Scientist: The target is a bacterial ATP-binding cassette domain-containing protein.

Target sequence: MKLSLGNVRLPLSAFDLEVNAELTARRTGIFGPSGAGKTSLLETIAGLRETASGAIYFNETSFTGLPVRMRQIGYVPQDDSLFPNLDVRRNLLYGRPSAANQPAFSFEHVTQFLGIEPLLARDVRQLSRGERQRVTIGRALLSEPRLLLLDEPLTGLDRDLREIILKQLKKLPNEFDLPMLYVTHDRAEAIALCDEVLLIERGKIVGRGAPGEVLRSHISG

Starting minibinder: MFDKEEKKIVKLFDKLAKVFKSNDKNDEKFKKEFEKFDKAFKKYGSKFGPDILLYYLLKYLRK

Predicted structure:
Amino acid sequence: MKLSLGNVRLPLSAFDLEVNAELTARRTGIFGPSGAGKTSLLETIAGLRETASGAIYFNETSFTGLPVRMRQIGYVPQDDSLFPNLDVRRNLLYGRPSAANQPAFSFEHVTQFLGIEPLLARDVRQLSRGERQRVTIGRALLSEPRLLLLDEPLTGLDRDLREIILKQLKKLPNEFDLPMLYVTHDRAEAIALCDEVLLIERGKIVGRGAPGEVLRSHISG
Amino acid sequence: MFDKEEKKIVKLFDKLAKVFKSNDKNDEKFKKEFEKFDKAFKKYGSKFGPDILLYYLLKYLRK
């Protein structure tokens, strides 16, 4: 896996996002203060925002100008996004390709991995926040993505639930052969989960390396 | 950004989201708009991740 961000520039309200990097780690953290451009970077990679200039490649494929639906990206936002008119099972399957006779990710495997089999018949409005986030992750996985983007997915969860989901996320790239980008402002999450961290300030990469190295020397403001 | 076909799906979801936001007591109206969105989504956006679309719409609904 190689995600190349070749001189990507995107004007934001207070500064420009300006990123030049090649990412090869299985679990890459994007760390920095609120408003640093972390979400805008994820949205640009996903195709929800167009670059003013620069190029984005995932392996040999140019994402630049490629429609969102063709990028095969799974996206787990900070707020859960379940359809309230569908039960858990139907939410999980909503974006799953219907033409595949042999899907890459088994429904049973995903639901067992996330521990959500007992929830399948439930109304999503009855789920706890942690349960909804695990269903959201499951739906993203069942869309058969090539890259998983997570935007502060554990914000607002209590410590015990956060620990459970973090353990699942740490195992996820190897379990499904699926690299991830993980946006967080929490040092403990980045240290526990990520192989490499990009430190973002005012839209620029100001540090990069192993979490223990980069985050130890950098005091958040 | 969204291509021409994806923009049609987004437009249908905008209608659905307005019914959703303003009328959580009228399941029948919501079901009608959801059926239109669902039909378009399955026809043109079979690989379109629903989490990305819902993120966009949640951002829209928070206005």

Colleague: All the structures and binding outcomes we discuss are computed, not measured.

Scientist: Binder F20 and F30 rest on target P84 and N85, Y44 grazes target R69, and I52 sits against target L48, V68, I73 and Y75. I'm curious whether F20→R/F30→L/Y44→K/I52→M leaves the target bound more firmly.

Colleague: No, less firmly, by prediction. No reliable pose emerges. Losing aromatic contacts may hurt, but no single mutation can be blamed.

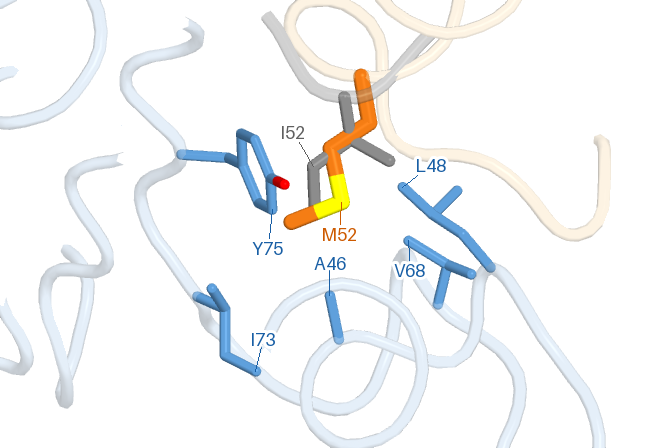
Binder I52→M is shown near target L48, V68, I73 and Y75, with the old side chain gray, the new one orange and target residues blue. Each close-up shows one of several predicted models, with close polar atoms joined by dashes; the description keeps to bonds found in a majority of the models.

Scientist: Binder M1 contacts target G47 and E50, F20 meets target P84, and F34 covers target F83, N85, L86 and Y94. Is M1→I/F20→A/F34→M a weaker or stronger partner?

Colleague: Weaker, the prediction suggests. Its placement is uncertain, perhaps because alanine and methionine cannot replace broad rings against the target's loop.

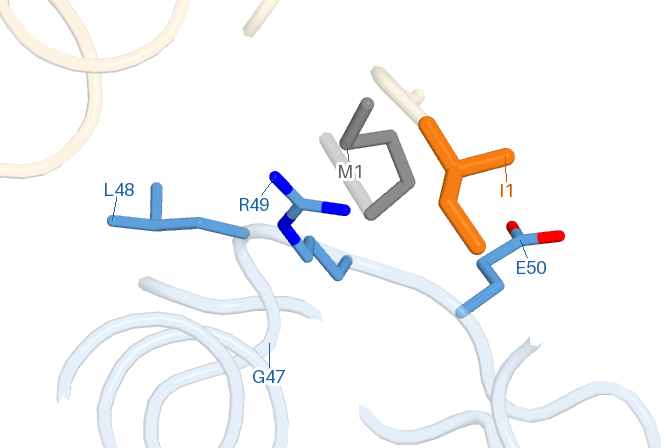
Binder M1→I is overlaid on the parent's pose beside target G47, L48, R49 and E50.

Scientist: Binder loop residue F48 touches target V68 and R69. In helix 3, I52 lies against the target's L48 patch, and Y55 hydrogen-bonds to target E43. Would F48→A/I52→A/Y55→F bind better or worse?

Colleague: Better, as modelled, so it becomes the parent for further mutations. Both alanines make only light contact, while F55 loses the hydrogen bond but keeps target L48, Y75 and P77. Less bulk may let helix 3 settle closer.

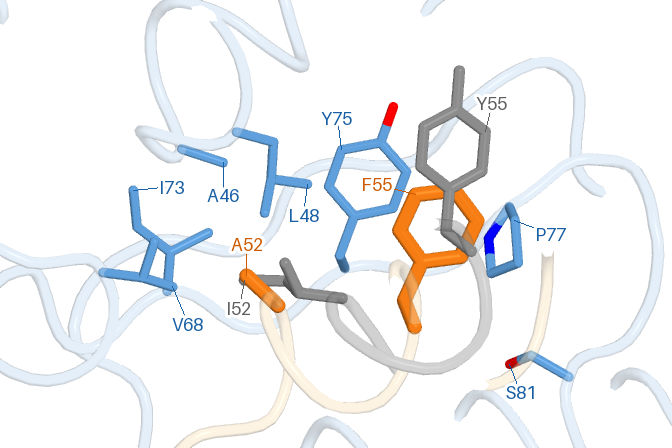
Binder Y55→F and I52→A are shown with target L48, V68, I73, Y75 and P77.

Scientist: Binder G45 has no steady contact, D51 forms a salt bridge with target R139, L53 grazes target V68, and L58 covers target S81 to F83. Would ordering G45→D/D51→S/L53→A/L58→F give me a better binder?

Colleague: No, a worse one is predicted. The pose shifts: D45 skims target R96 to S98, S51 meets target S143, A53 meets target V68, and F58 keeps target S81 and F83. Losing the salt bridge plausibly contributes.

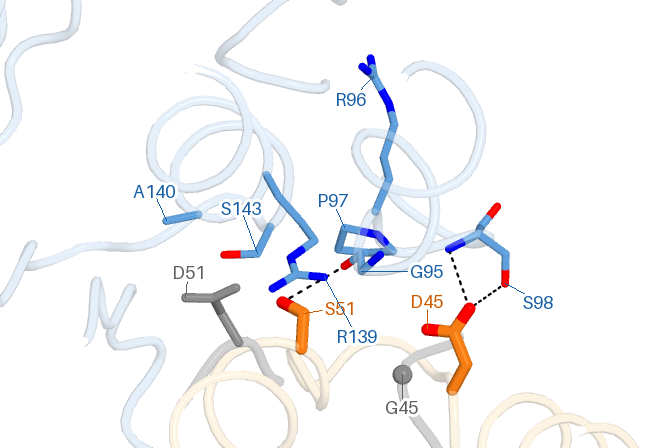
Binder D51→S and G45→D are shown with target R96, P97, S98, R139 and S143.

Scientist: In helix 1, binder E5 brushes target R69, E6 hydrogen-bonds to the target backbone at V68 and R69, and F20 meets target P84. Does E5→D/E6→I/F20→V hold on as well as the parent?

Colleague: No, it is predicted to hold far less well, with no dependable pose. Isoleucine's side chain cannot make glutamate's hydrogen bonds, which may be part of the cost.

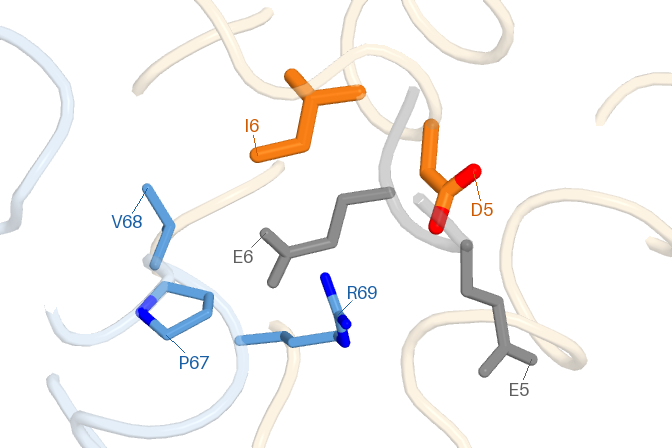
Binder E6→I and E5→D are shown beside target P67, V68 and R69.

Scientist: Binder K59, in helix 3, forms a salt bridge with target E43. I wonder whether K59→R binds the target more firmly.

Colleague: No, about as firmly in the prediction, so K59 stays. Arginine keeps the bridge, suggesting either positive side chain serves.

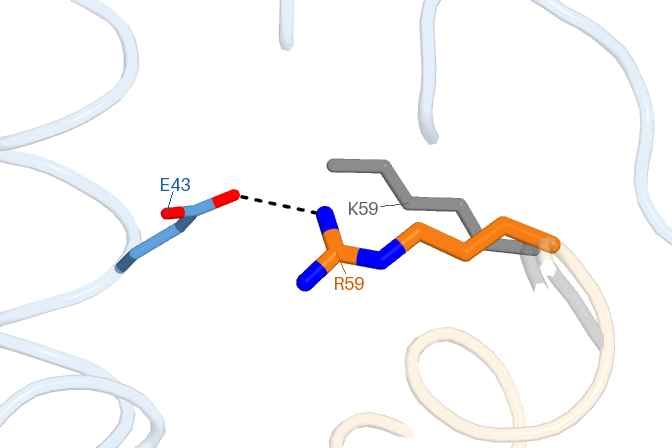
Binder K59→R is shown with target E43.

Scientist: Binder E6 bonds to the target backbone, A48 and G49 skim target R69 and P97, and A52 grazes the target's L48 patch. Is E6→R/A48→K/G49→T/A52→L a weaker or stronger partner?

Colleague: Much weaker, it appears from the prediction, and its contacts are unresolved. Positive charges may repel target R69, and leucine may crowd helix 3's seat.

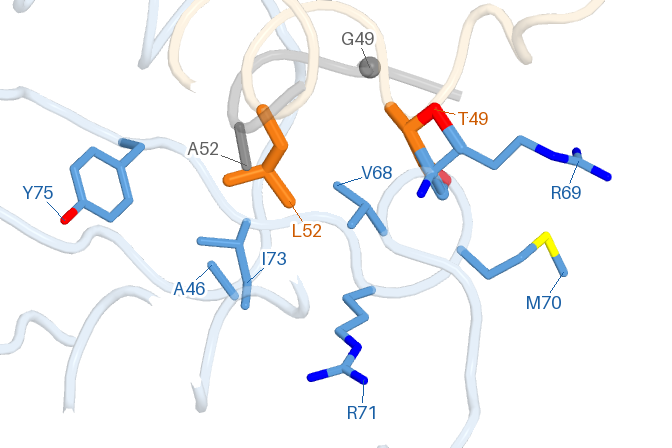
Binder G49→T and A52→L are shown near target V68, R69, I73 and Y75.

Scientist: Binder F2 rests on target L48 and V68, F30 and F34 share target N85, and L54 touches target F83, Y94 and R139. Would F2→L/F30→H/F34→N/L54→Y bind better or worse than the parent?

Colleague: Far worse, as computed, without a trustworthy pose. More polar side chains probably suit the surface around target F83 poorly.

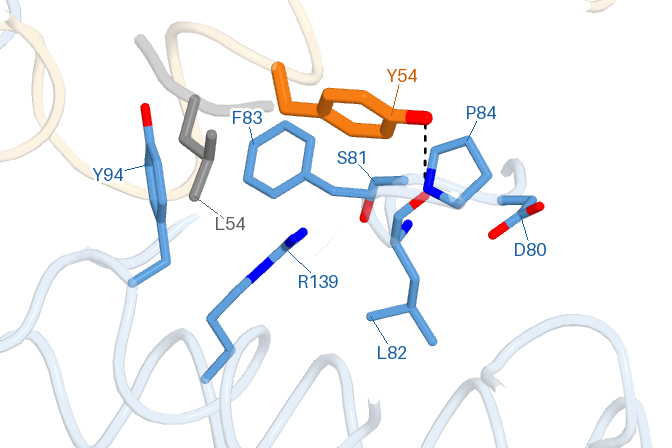
Binder L54→Y is shown with target S81, F83, Y94 and R139.

Scientist: Binder M1 contacts target G47 and E50, E6 bonds to target V68 and R69, F34 covers target F83, and Y56 touches target L48. Would ordering M1→E/E6→K/F34→H/Y56→M get me a better binder?

Colleague: No, a much worse one is expected. No clear pose supports an explanation, though charge reversal near target R69 and a more polar ring at binder position 34 are suspects.

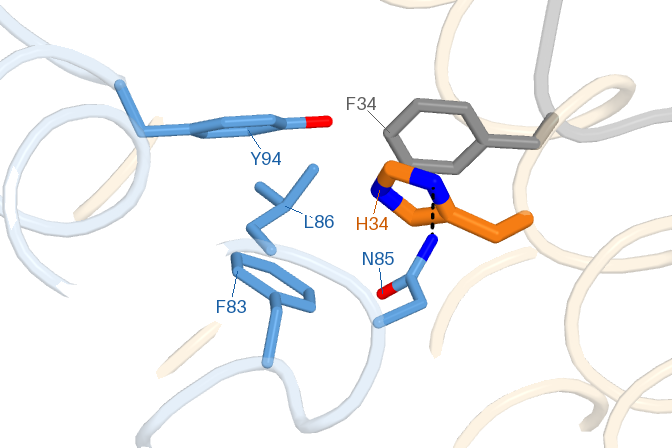
Binder F34→H is shown with target F83, N85, L86 and Y94.

Scientist: Binder F37 lies against target F83 and Y94. In the following loop, K47 and G49 brush target P97, and P50 meets target G95. Does F37→Y/K47→D/G49→S/P50→N still hold on as well?

Colleague: Yes, and even better by prediction, making it the new parent. Y37 keeps the aromatic contacts, D47 pairs with target R69, S49 hydrogen-bonds to target S143, and N50 touches only lightly. The loop's added polar bonds may explain the gain, though no mutation is isolated.

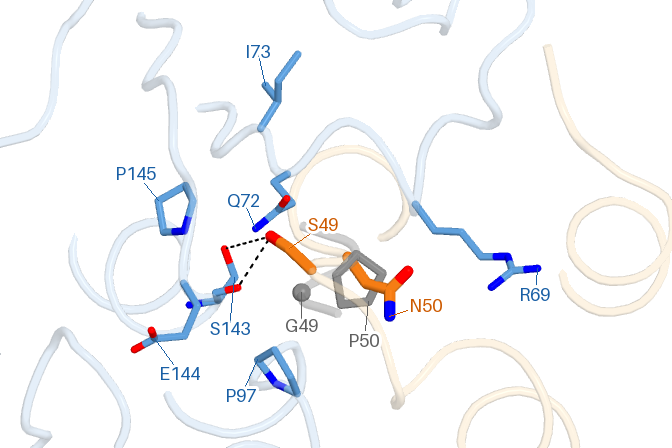
Binder G49→S and P50→N are shown near target R69, Q72, P97 and S143.

Scientist: Binder D51, at the start of helix 3, bonds to the backbone of target Y75 and pairs with target R139. I'm curious whether D51→N tightens the grip.

Colleague: No, the modelled grip is looser. Asparagine keeps the hydrogen bond but loses the salt bridge. Since it is nearly the same size as aspartate, the negative charge seems to matter.

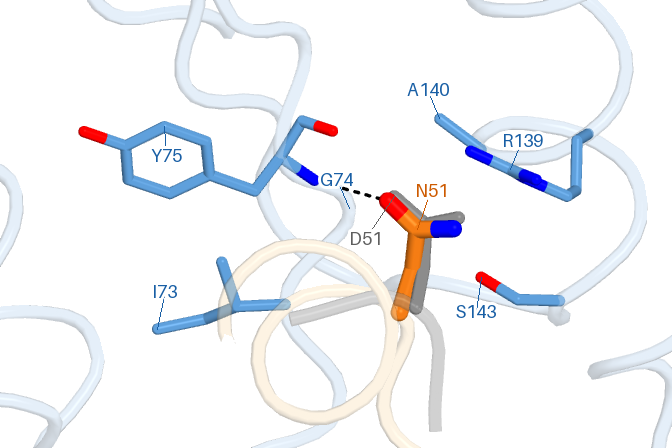
Binder D51→N is shown with target I73, G74, Y75, R139 and A140.

Scientist: Binder F30 and F34 meet target N85, D51 pairs with target R139, and A52 makes a backbone hydrogen bond with target I73. Is F30→N/F34→L/D51→I/A52→R weaker or stronger?

Colleague: Far weaker, according to the prediction, and it cannot be placed reliably. Removing the acid while adding a bulky arginine next door likely suits this site badly, and the lost rings may add to that.

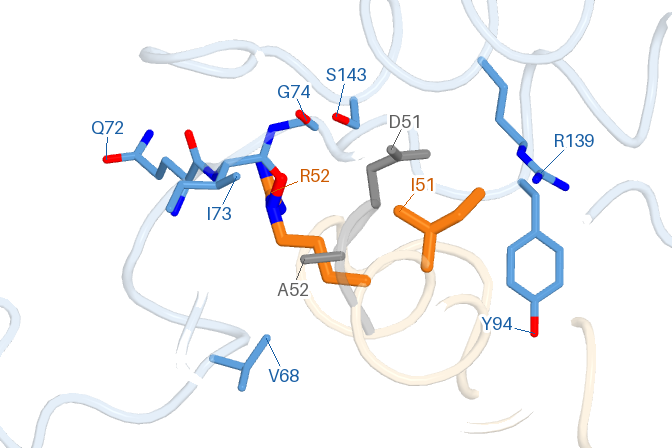
Binder A52→R and D51→I are shown near target V68, I73, G74 and R139.

Scientist: Binder F2 covers target L48 and V68, A52 bonds to target I73, and L61 touches target P84. Would F2→A/A52→S/L61→I bind better or worse?

Colleague: Far worse than the parent, as modelled. None of the new residues keeps a steady contact, so lost nonpolar packing on both sides of the site may be responsible.

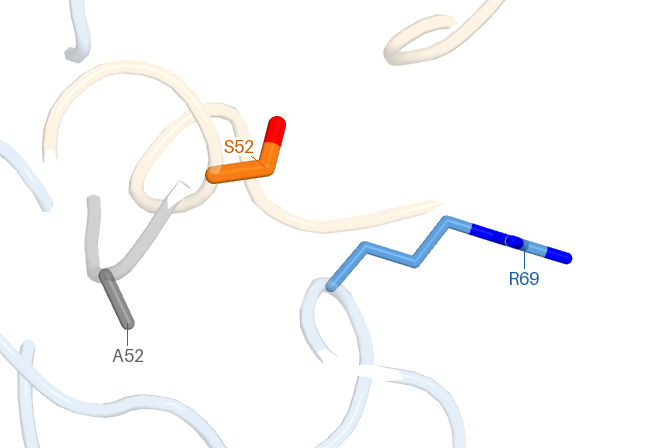
Binder A52→S is shown near target R69, with the parent overlaid on the variant's pose.

Scientist: Binder F13 and F20 touch target F83 and P84, D47 pairs with target R69, and L53 grazes target V68. Would ordering F13→Y/F20→W/D47→P/L53→V improve on the parent?

Colleague: No, it is predicted to be much worse. W20 spreads over target L82 to P84, but Y13 only skims target F83, V53 makes no steady contact, and P47 meets target P97. The loop loses its salt bridge and hydrogen bonds to target S98 and S143, perhaps because proline reshapes it.

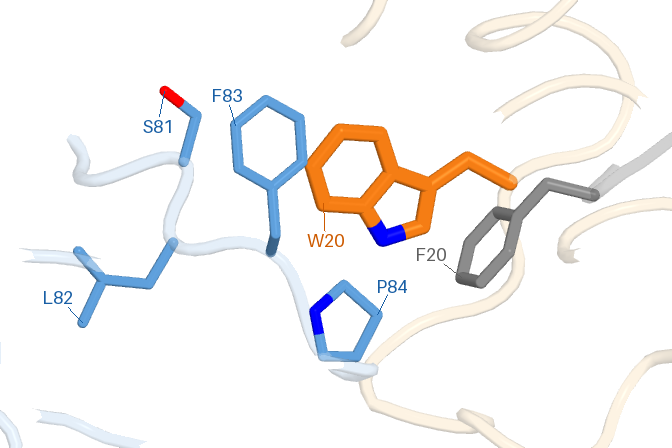
Binder F20→W is shown beside target S81, L82, F83 and P84.

Scientist: Binder M1 rests on target E50. Does M1→G hold on as well as before?

Colleague: Yes, about as well by prediction, and the parent keeps M1. Glycine's backbone hydrogen-bonds to target G47, E50 and V68, so the side chain seems dispensable.

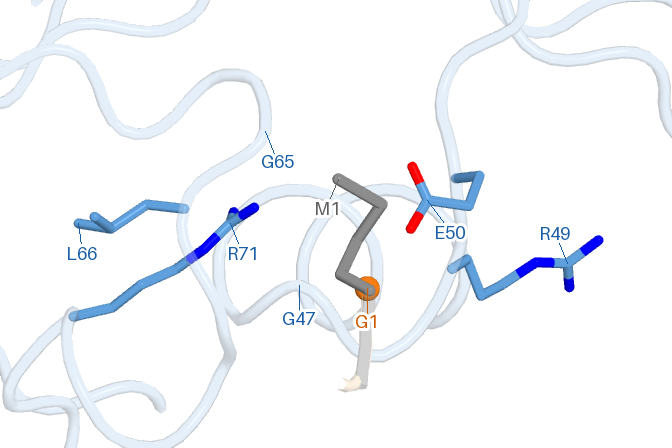
Binder M1→G is shown near target G47, R49 and E50.

Scientist: Binder G45, ending helix 2, has no lasting target contact. I'd like to know whether G45→V leaves the target bound more firmly.

Colleague: Yes, more firmly as computed, and it is carried forward. V45 leans on target R69, while binder S46 gains a hydrogen bond to target S98 and E6 gains contact with target P67 and V68. Valine probably supplies packing surface that glycine lacks.

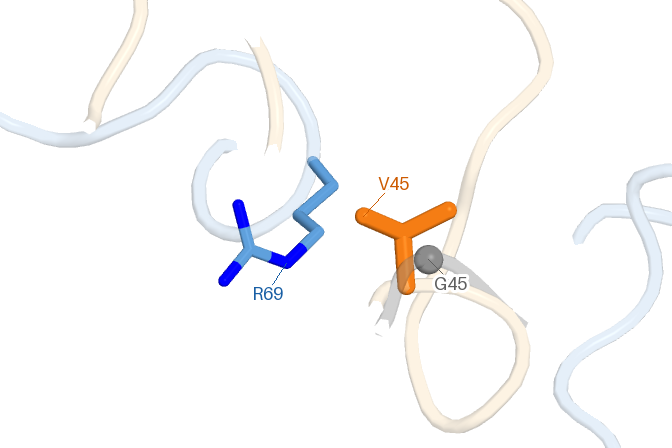
Binder G45→V is shown with target R69.

Scientist: Binder F30 meets target N85, L53 brushes target V68, and Y56 rests on target L48. Is F30→Y/L53→T/Y56→V a weaker or stronger partner?

Colleague: Much weaker, the prediction indicates. Y30 adds a hydrogen bond to target N85, T53 touches lightly, and V56 keeps target L48. These contacts don't explain the drop, though binder D3 and E6 lose contacts around target P67.

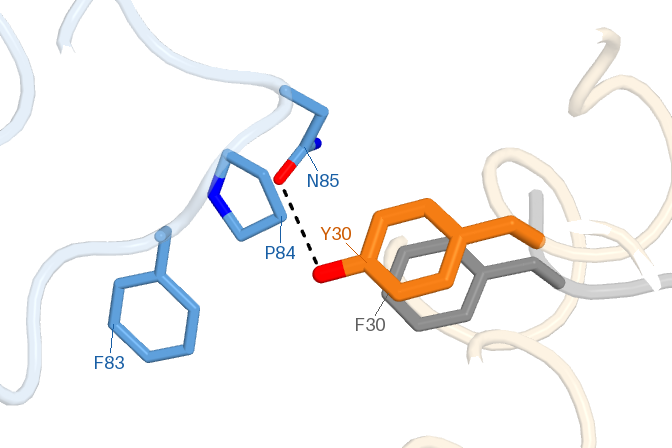
Binder F30→Y is shown with target F83, P84 and N85.

Scientist: Which design comes out best overall?

Colleague: The one carrying F37→Y/G45→V/K47→D/F48→A/G49→S/P50→N/I52→A/Y55→F. It is predicted to bind far better than the start, with a confidently modelled interface.

Final sequence: MFDKEEKKIVKLFDKLAKVFKSNDKNDEKFKKEFEKYDKAFKKYVSDASNDALLFYLLKYLRK

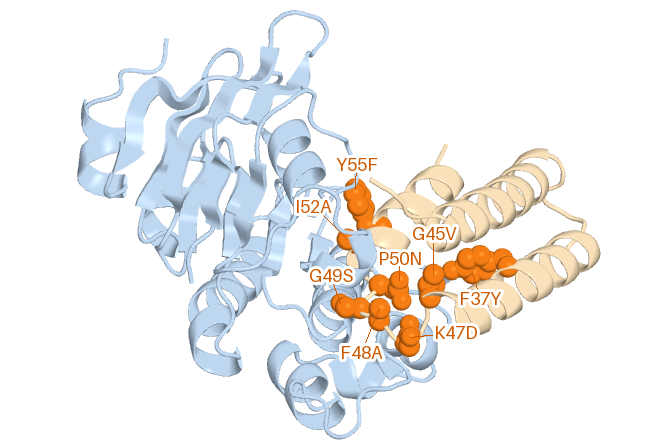
The final complex shows the target in pale blue and the binder in pale orange, with side chains that differ from the start as orange spheres.

Scientist: So what does this target want from a binder?

Colleague: The predictions favor nonpolar cover over two regions. Binder F2, F55 and Y56 gather around target L48, while binder F13, F20, F30, F34, Y37, F41, L54, L58 and L61 cover the target's S81 to L86 loop and Y94.

They also favor an acid at binder position 51 facing target R139, and valine over glycine at binder position 45, both supported by single mutations. Lysine or arginine serves opposite target E43. Evidence from combined mutations points to binder E6 near target R69, alanines at binder positions 48 and 52, and a loop that hydrogen-bonds to target S98 and S143.

The predictions argue against neutralizing binder D51. Less certainly, since these changes came in groups, they disfavor positive charge near target R69, bulky or polar side chains at binder position 52, and stripping the rings from binder F2, F20, F30 or F34.